# Shaping a minibinder against a tick transposon protein

A tyrosine stood on a loop between two helices of the target, its ring and hydroxyl offering both nonpolar and polar contact. That target was a tick transposon protein from Ixodidae, possibly a single domain of it, and its partner was a helical minibinder of 63 residues.

Target sequence: MQEFLELQTKRRLQSHETIVEYMYSKNAILNKAPYRLAEEERISLILSGIEDDTWAHPLAAQLCGTVTELIDRAALLDARRRTTLCAENDKKPSSSTASRGQG

Starting binder: NSAEEIEKQVEKMIKLAEEQAERFKKSKLFQGFSPEKQAKQLAGLRNFSKSMISHFLEEKANQ

In silico complex, binder last:
Amino acid sequence: MQEFLELQTKRRLQSHETIVEYMYSKNAILNKAPYRLAEEERISLILSGIEDDTWAHPLAAQLCGTVTELIDRAALLDARRRTTLCAENDKKPSSSTASRGQG
Amino acid sequence: NSAEEIEKQVEKMIKLAEEQAERFKKSKLFQGFSPEKQAKQLAGLRNFSKSMISHFLEEKANQ
């Protein structure tokens, strides 16, 4: 009991991991509880560990009823964030080839 | 397990719960929620804490 509570209370999003890794890891810790936690309790506990300001606005607008929904939303936001970093100098992130004939 | 030991463990559980709730309230994420959503998320933490303490006490009573 005490070890579980200390572990889940101290598990917070760290700078070296993705938010999706955090959410899966936190939920796995919550599965070790001595009884089955409700989805709303799990969401509150997971969100309580997110202190990174860069995630505040993207996640605050999300209304998720299950941990699965929360993780899916975070995965989409994380993928968009990674795409932005990879294409920062390029204004053409979709189709790669300019197909315009110059007559 | 003496009543003193059980009481000390419950006090520590309450302290951890209070620390977790206060840290969450200070987060930018929490502050971005509507008042209704803030209350719902805090209720989620409170229900978790109460359930954990109740389960702990039941477990000790059955030992």

The structures were all modeled, so every effect on binding described here is a prediction, not a measurement. Each round altered the template, meaning the best design so far, and was compared with it.

## Round 1

The binder received glycine in place of Leu16, tyrosine in place of Phe24 and valine in place of Leu45. Predicted affinity was lower. Tyr24 still lay against target Leu47 and Ser48, but Gly16 gave up target Leu5 and Glu6, and Val45 reached only target Ser44. Lost packing probably mattered, though no substitution could be singled out.

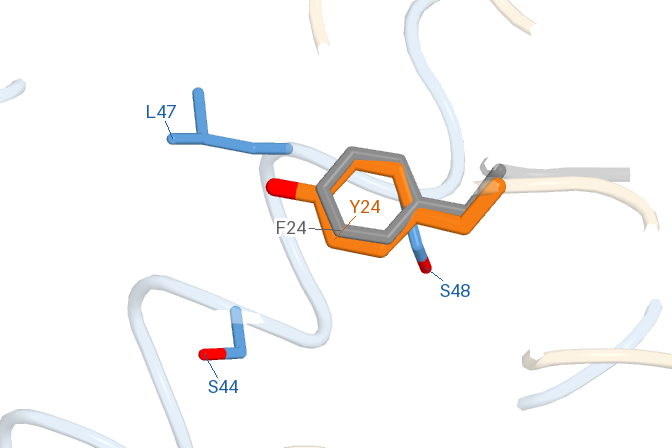
Tyrosine (new, orange) in place of Phe24 (old, gray), with target Ser44, Leu47 and Ser48 (blue). Dashes in these pictures mark polar contacts in a single prediction; only those that persist from model to model count as bonds in the text.

## Round 2

Leucine in place of Phe24, on the binder's first helix, made predicted affinity much lower. Leucine still met target Leu47 and Ser48, so the contacts hardly explained the size of the drop. Perhaps a branched side chain fitted less well than a flat ring.

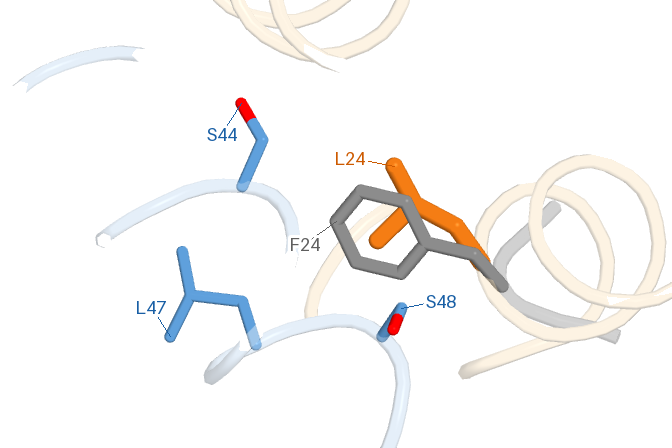
Leucine in place of Phe24, near target Ser44, Leu47 and Ser48.

## Round 3

With leucine in place of Phe48 and tryptophan in place of Phe56, predicted affinity was far lower. From the binder's third helix, Phe48 had touched target Phe4, Leu5, Gln8, Leu37, Glu41 and Leu45. Leucine retained only the leucines, while Trp56 stayed on target Met1. An underfilled pocket was the likelier cause, although tryptophan may have contributed.

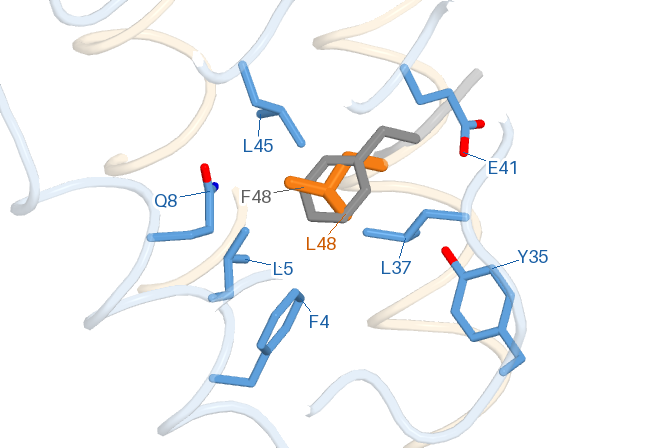
Leucine in place of Phe48, among target Phe4, Leu5, Leu37 and Leu45.

## Round 4

Leucine in place of Gln9 and tryptophan in place of Phe33 gave lower predicted affinity. Leu9 settled against target Gln2, which glutamine had only grazed, and Trp33, in a binder loop, added target Leu47 to its contact with Ala60. These gains left the decline unexplained.

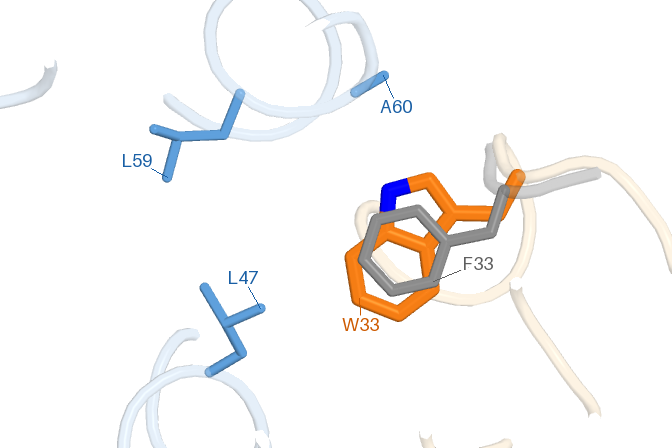
Tryptophan in place of Phe33, beside target Leu47, Leu59 and Ala60.

## Round 5

The binder took methionine in place of Leu16 and threonine in place of Leu45, and predicted affinity came out lower. Met16 preserved the contacts with target Leu5 and Glu6. The shorter, polar Thr45 lost target Leu45 and Ser48 and merely brushed Ser44, suggesting that this position needed nonpolar reach.

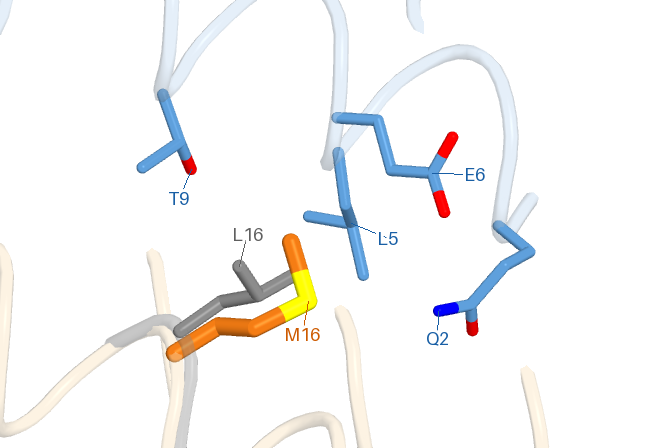
Methionine in place of Leu16, facing target Gln2, Leu5, Glu6 and Thr9.

## Round 6

Phenylalanine in place of Ser51 left predicted affinity about the same, and the template stood. Like serine, the ring touched the target's loop tyrosine, Tyr35. It also reached target Glu41, but binder Phe48 lost that contact, so the changes may have canceled.

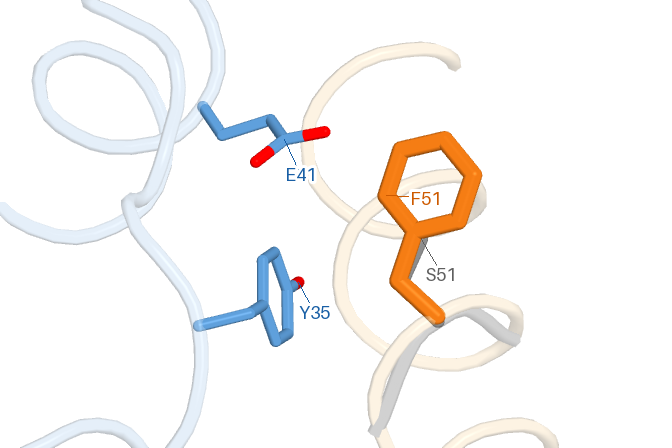
Phenylalanine in place of Ser51, next to target Tyr35 and Glu41.

## Round 7

Asparagine in place of Lys37, arginine in place of Ser51 and tyrosine in place of Phe56 yielded higher predicted affinity, and all three entered the template. Asn37 rested on target Leu63, giving up lysine's hydrogen bonds to the target backbone at Ala60 and Gln62. Arg51 lay along target Tyr35 and formed a salt bridge with Glu41, which also gained a hydrogen bond from binder Asn47. Tyr56 remained on target Met1. The polar pairings were plausible contributors, but the credit belonged to the set.

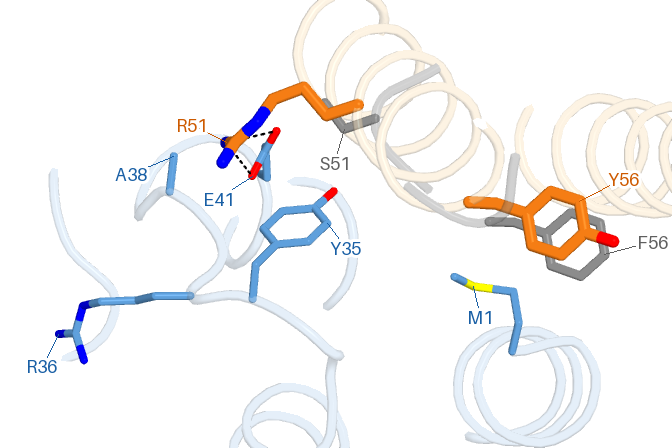
Arginine in place of Ser51 and tyrosine in place of Phe56, with target Met1, Tyr35 and Glu41.

## Round 8

With aspartate in place of Tyr56, predicted affinity was much lower. Aspartate still touched target Met1, but a short, charged group presumably covered that greasy side chain poorly. Binder Gln9 also lost its hydrogen bond to target Gln2.

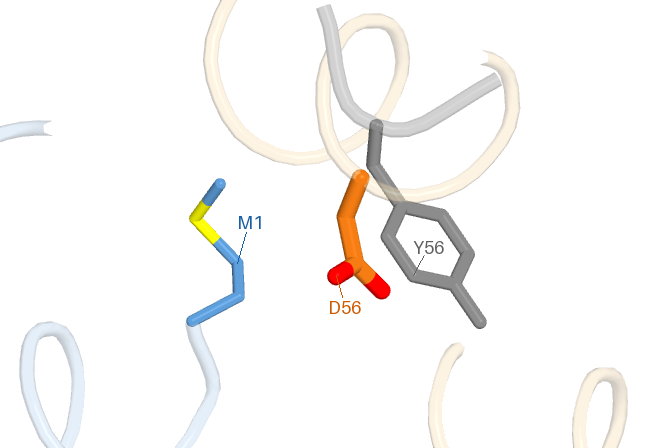
Aspartate in place of Tyr56, beside target Met1.

## Round 9

Methionine in place of Phe24, glutamine in place of Lys28 and phenylalanine in place of Leu29 left predicted affinity essentially unchanged, and none was kept. Met24 held target Ser48 but lost Leu47, and Gln28 gave up the salt bridge to target Asp53. Phe29, on the second helix, lost target Ala60 but gained Glu51 and Trp55, possibly offsetting those losses.

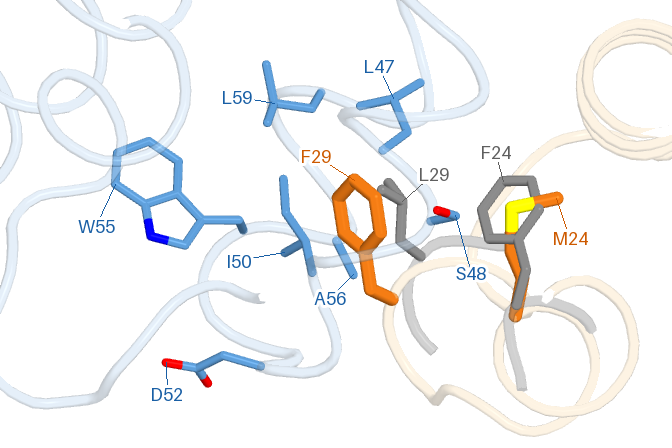
Phenylalanine in place of Leu29 and methionine in place of Phe24, with target Leu47, Ser48, Ile50 and Trp55.

## Round 10

For tyrosine in place of Leu16 and phenylalanine in place of Arg51, predicted affinity was lower. Tyr16 extended beyond target Leu5 to Glu6 and Thr9, while binder Met13 slipped off target Met1. Phe51 could not form a salt bridge with target Glu41, and binder Asn47 lost its hydrogen bond there. Either substitution could have been responsible.

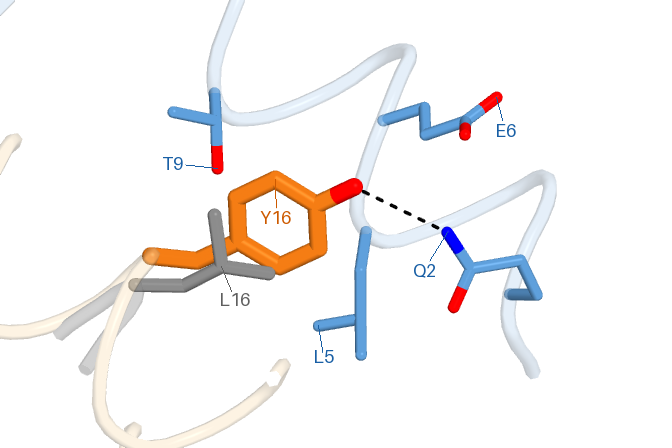
Tyrosine in place of Leu16, near target Leu5, Glu6 and Thr9.

## Round 11

Isoleucine in place of Leu16, histidine in place of Asn47 and methionine in place of His55 resulted in lower predicted affinity. Ile16 kept target Leu5 and added Glu6, His47 still hydrogen-bonded to target Glu41, and Met55 stayed against target Pro34 and Tyr35. Binder Met52 did lose a backbone hydrogen bond to Tyr35, but no clear cause emerged.

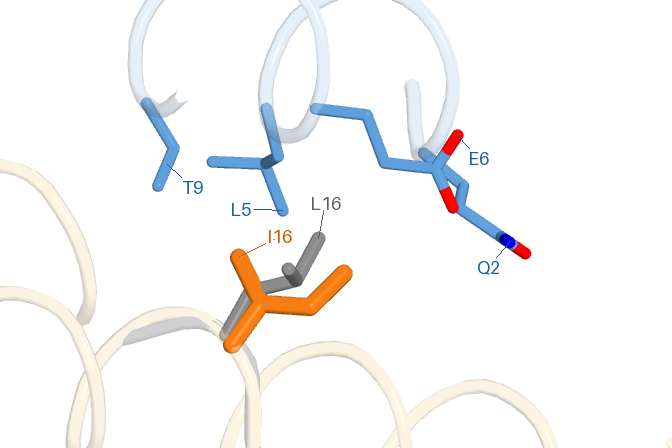
Isoleucine in place of Leu16, facing target Gln2, Leu5, Glu6 and Thr9.

## Round 12

Serine in place of Asn1 gave higher predicted affinity and was carried forward. Neither residue made lasting contact with the target from this end of the binder, so the interface offered no explanation.

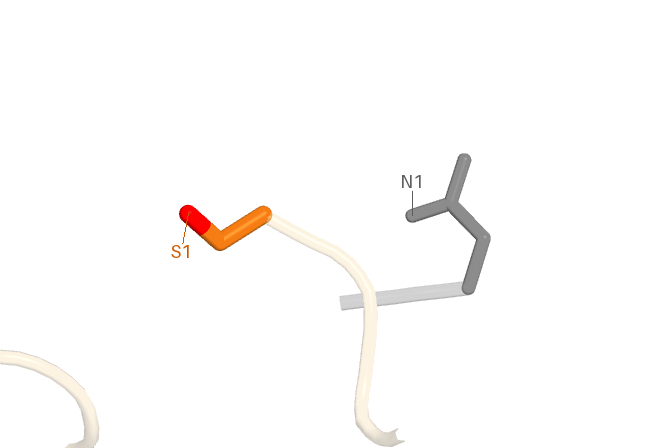
Serine in place of Asn1, with the old binder overlaid on the new pose and no target residue close enough to draw.

## Round 13

With asparagine in place of Arg23 and alanine in place of Phe48, predicted affinity came out far lower. Asn23 drew back from target Arg12, easing a like-charge encounter, but forfeited the salt bridge to target Glu51. Ala48 made a backbone hydrogen bond to target Tyr35 yet lost Phe4, Leu5, Gln8 and Leu37. Both the vacated pocket and the broken charge pair could have been costly.

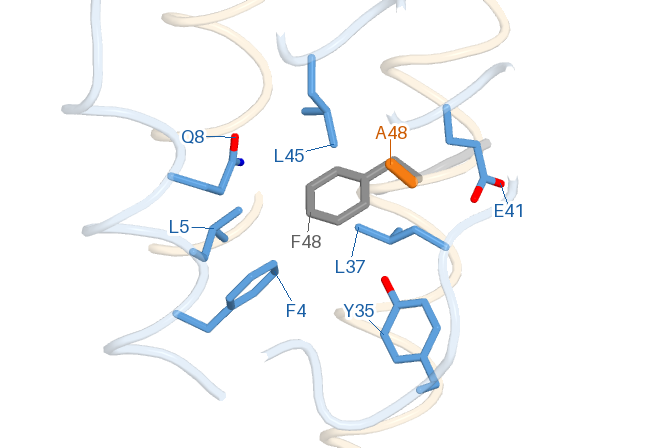
Alanine in place of Phe48, among target Phe4, Leu5, Tyr35 and Leu37.

## Round 14

The binder took aspartate in place of Glu18 and leucine in place of Gln41. Predicted affinity was higher, and both joined the template. Position 18 had no stable target contact before or after. Leu41 kept the backbone hydrogen bond to target Ser44 and traded glutamine's side-chain bond for packing against Ser44 and Leu63. Binder Phe33 and Lys40 also closed on Leu63, suggesting a better-buried nonpolar patch, though Leu41 was never tried alone.

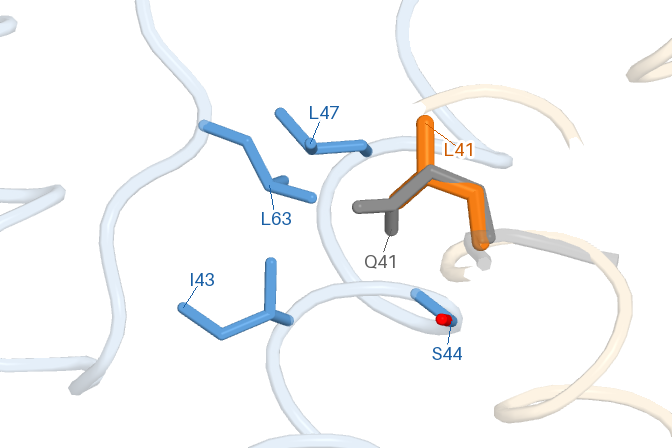
Leucine in place of Gln41, with target Ile43, Ser44, Leu47 and Leu63.

## Round 15

Tyrosine in place of Leu29 led to lower predicted affinity. It retained target Leu47, Ile50 and Ala56 but lost Leu59 and Ala60. Since phenylalanine had been tolerated alongside other substitutions, the hydroxyl may have suited this nonpolar patch less well than the ring did.

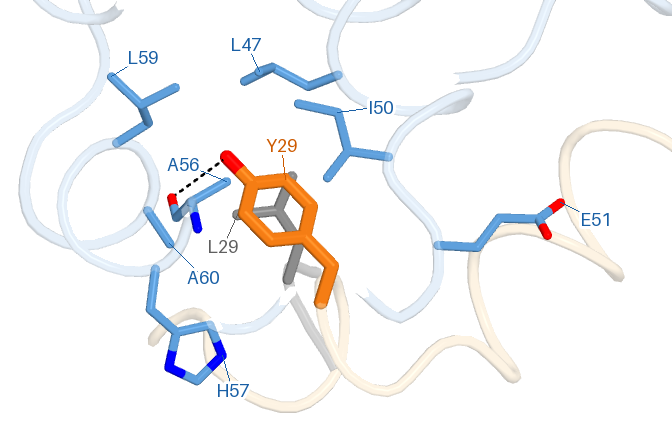
Tyrosine in place of Leu29, near target Leu47, Ile50, Ala56, Leu59 and Ala60.

## Round 16

With asparagine in place of Arg51, predicted affinity barely moved, and arginine stayed. Asn51 still touched target Tyr35 and replaced the salt bridge to Glu41 with a hydrogen bond. A positive charge was apparently dispensable here.

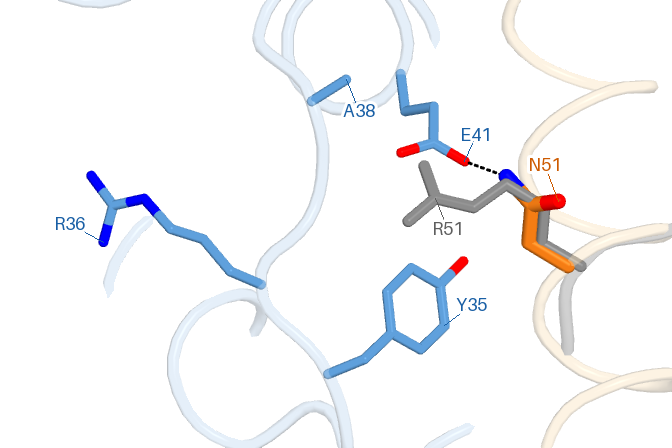
Asparagine in place of Arg51, beside target Tyr35 and Glu41.

## Round 17

Threonine in place of Lys40 and leucine in place of Phe48 left predicted affinity lower. Thr40 maintained contact with target Leu63, whereas Leu48 held only target Leu37 and Leu45, losing Phe4, Leu5, Gln8 and Glu41. Again, a smaller side chain seemed to underfill the pocket.

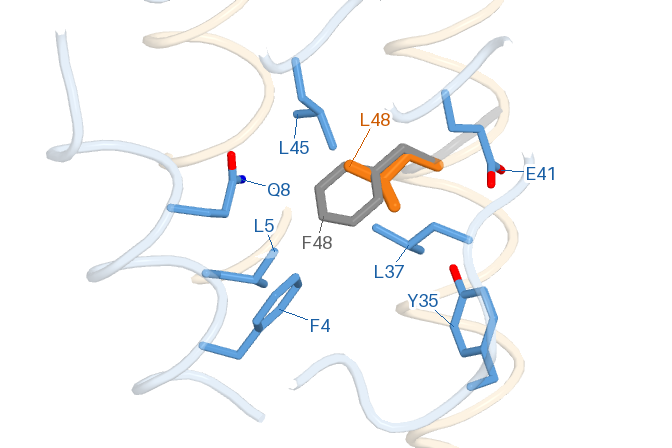
Leucine in place of Phe48, with target Phe4, Leu5, Gln8, Leu37 and Leu45.

## What the target favored

The best design came from round 14 and carried Ser1, Asp18, Asn37, Leu41, Arg51 and Tyr56. Its predicted affinity was far higher than that of the starting binder, and its interface was modeled with confidence.

Final binder: SSAEEIEKQVEKMIKLADEQAERFKKSKLFQGFSPENQAKLLAGLRNFSKRMISHYLEEKANQ

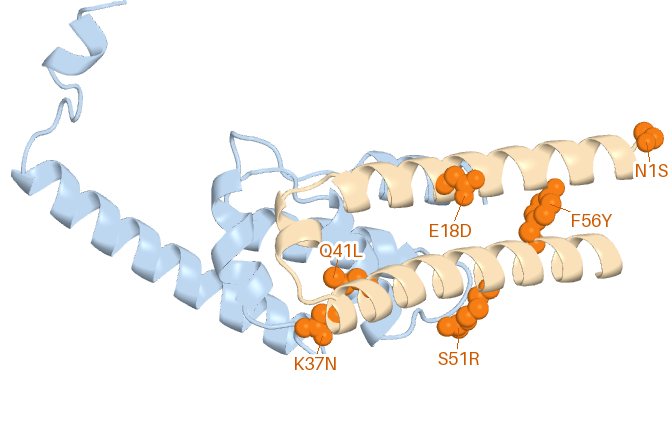
The final complex, with the target pale blue, the binder pale orange and side chains that differ from the start as orange spheres.

The predictions favored a well-filled, largely nonpolar interface. Binder Phe48 occupied the pocket lined by target Phe4, Leu5, Leu37 and Leu45, and every design that shrank it fared worse, though always with a second substitution. Phenylalanine suited binder position 24 over target Leu47 and Ser48, as did leucine at 29 against target Ile50 and Leu59, and tyrosine at 56 on target Met1. Less directly, the results supported binder leucines at 41, near target Leu63, and at 16 and 45.

Around that core, binder Met52 and His55 covered target Pro34 and Tyr35, Arg23 paired with target Glu51, and Asn47 and Arg51 engaged target Glu41, with asparagine serving about as well at 51. The predictions argued most directly against leucine at binder position 24, aspartate at 56 and tyrosine at 29, and more tentatively against short side chains at 45 and 48.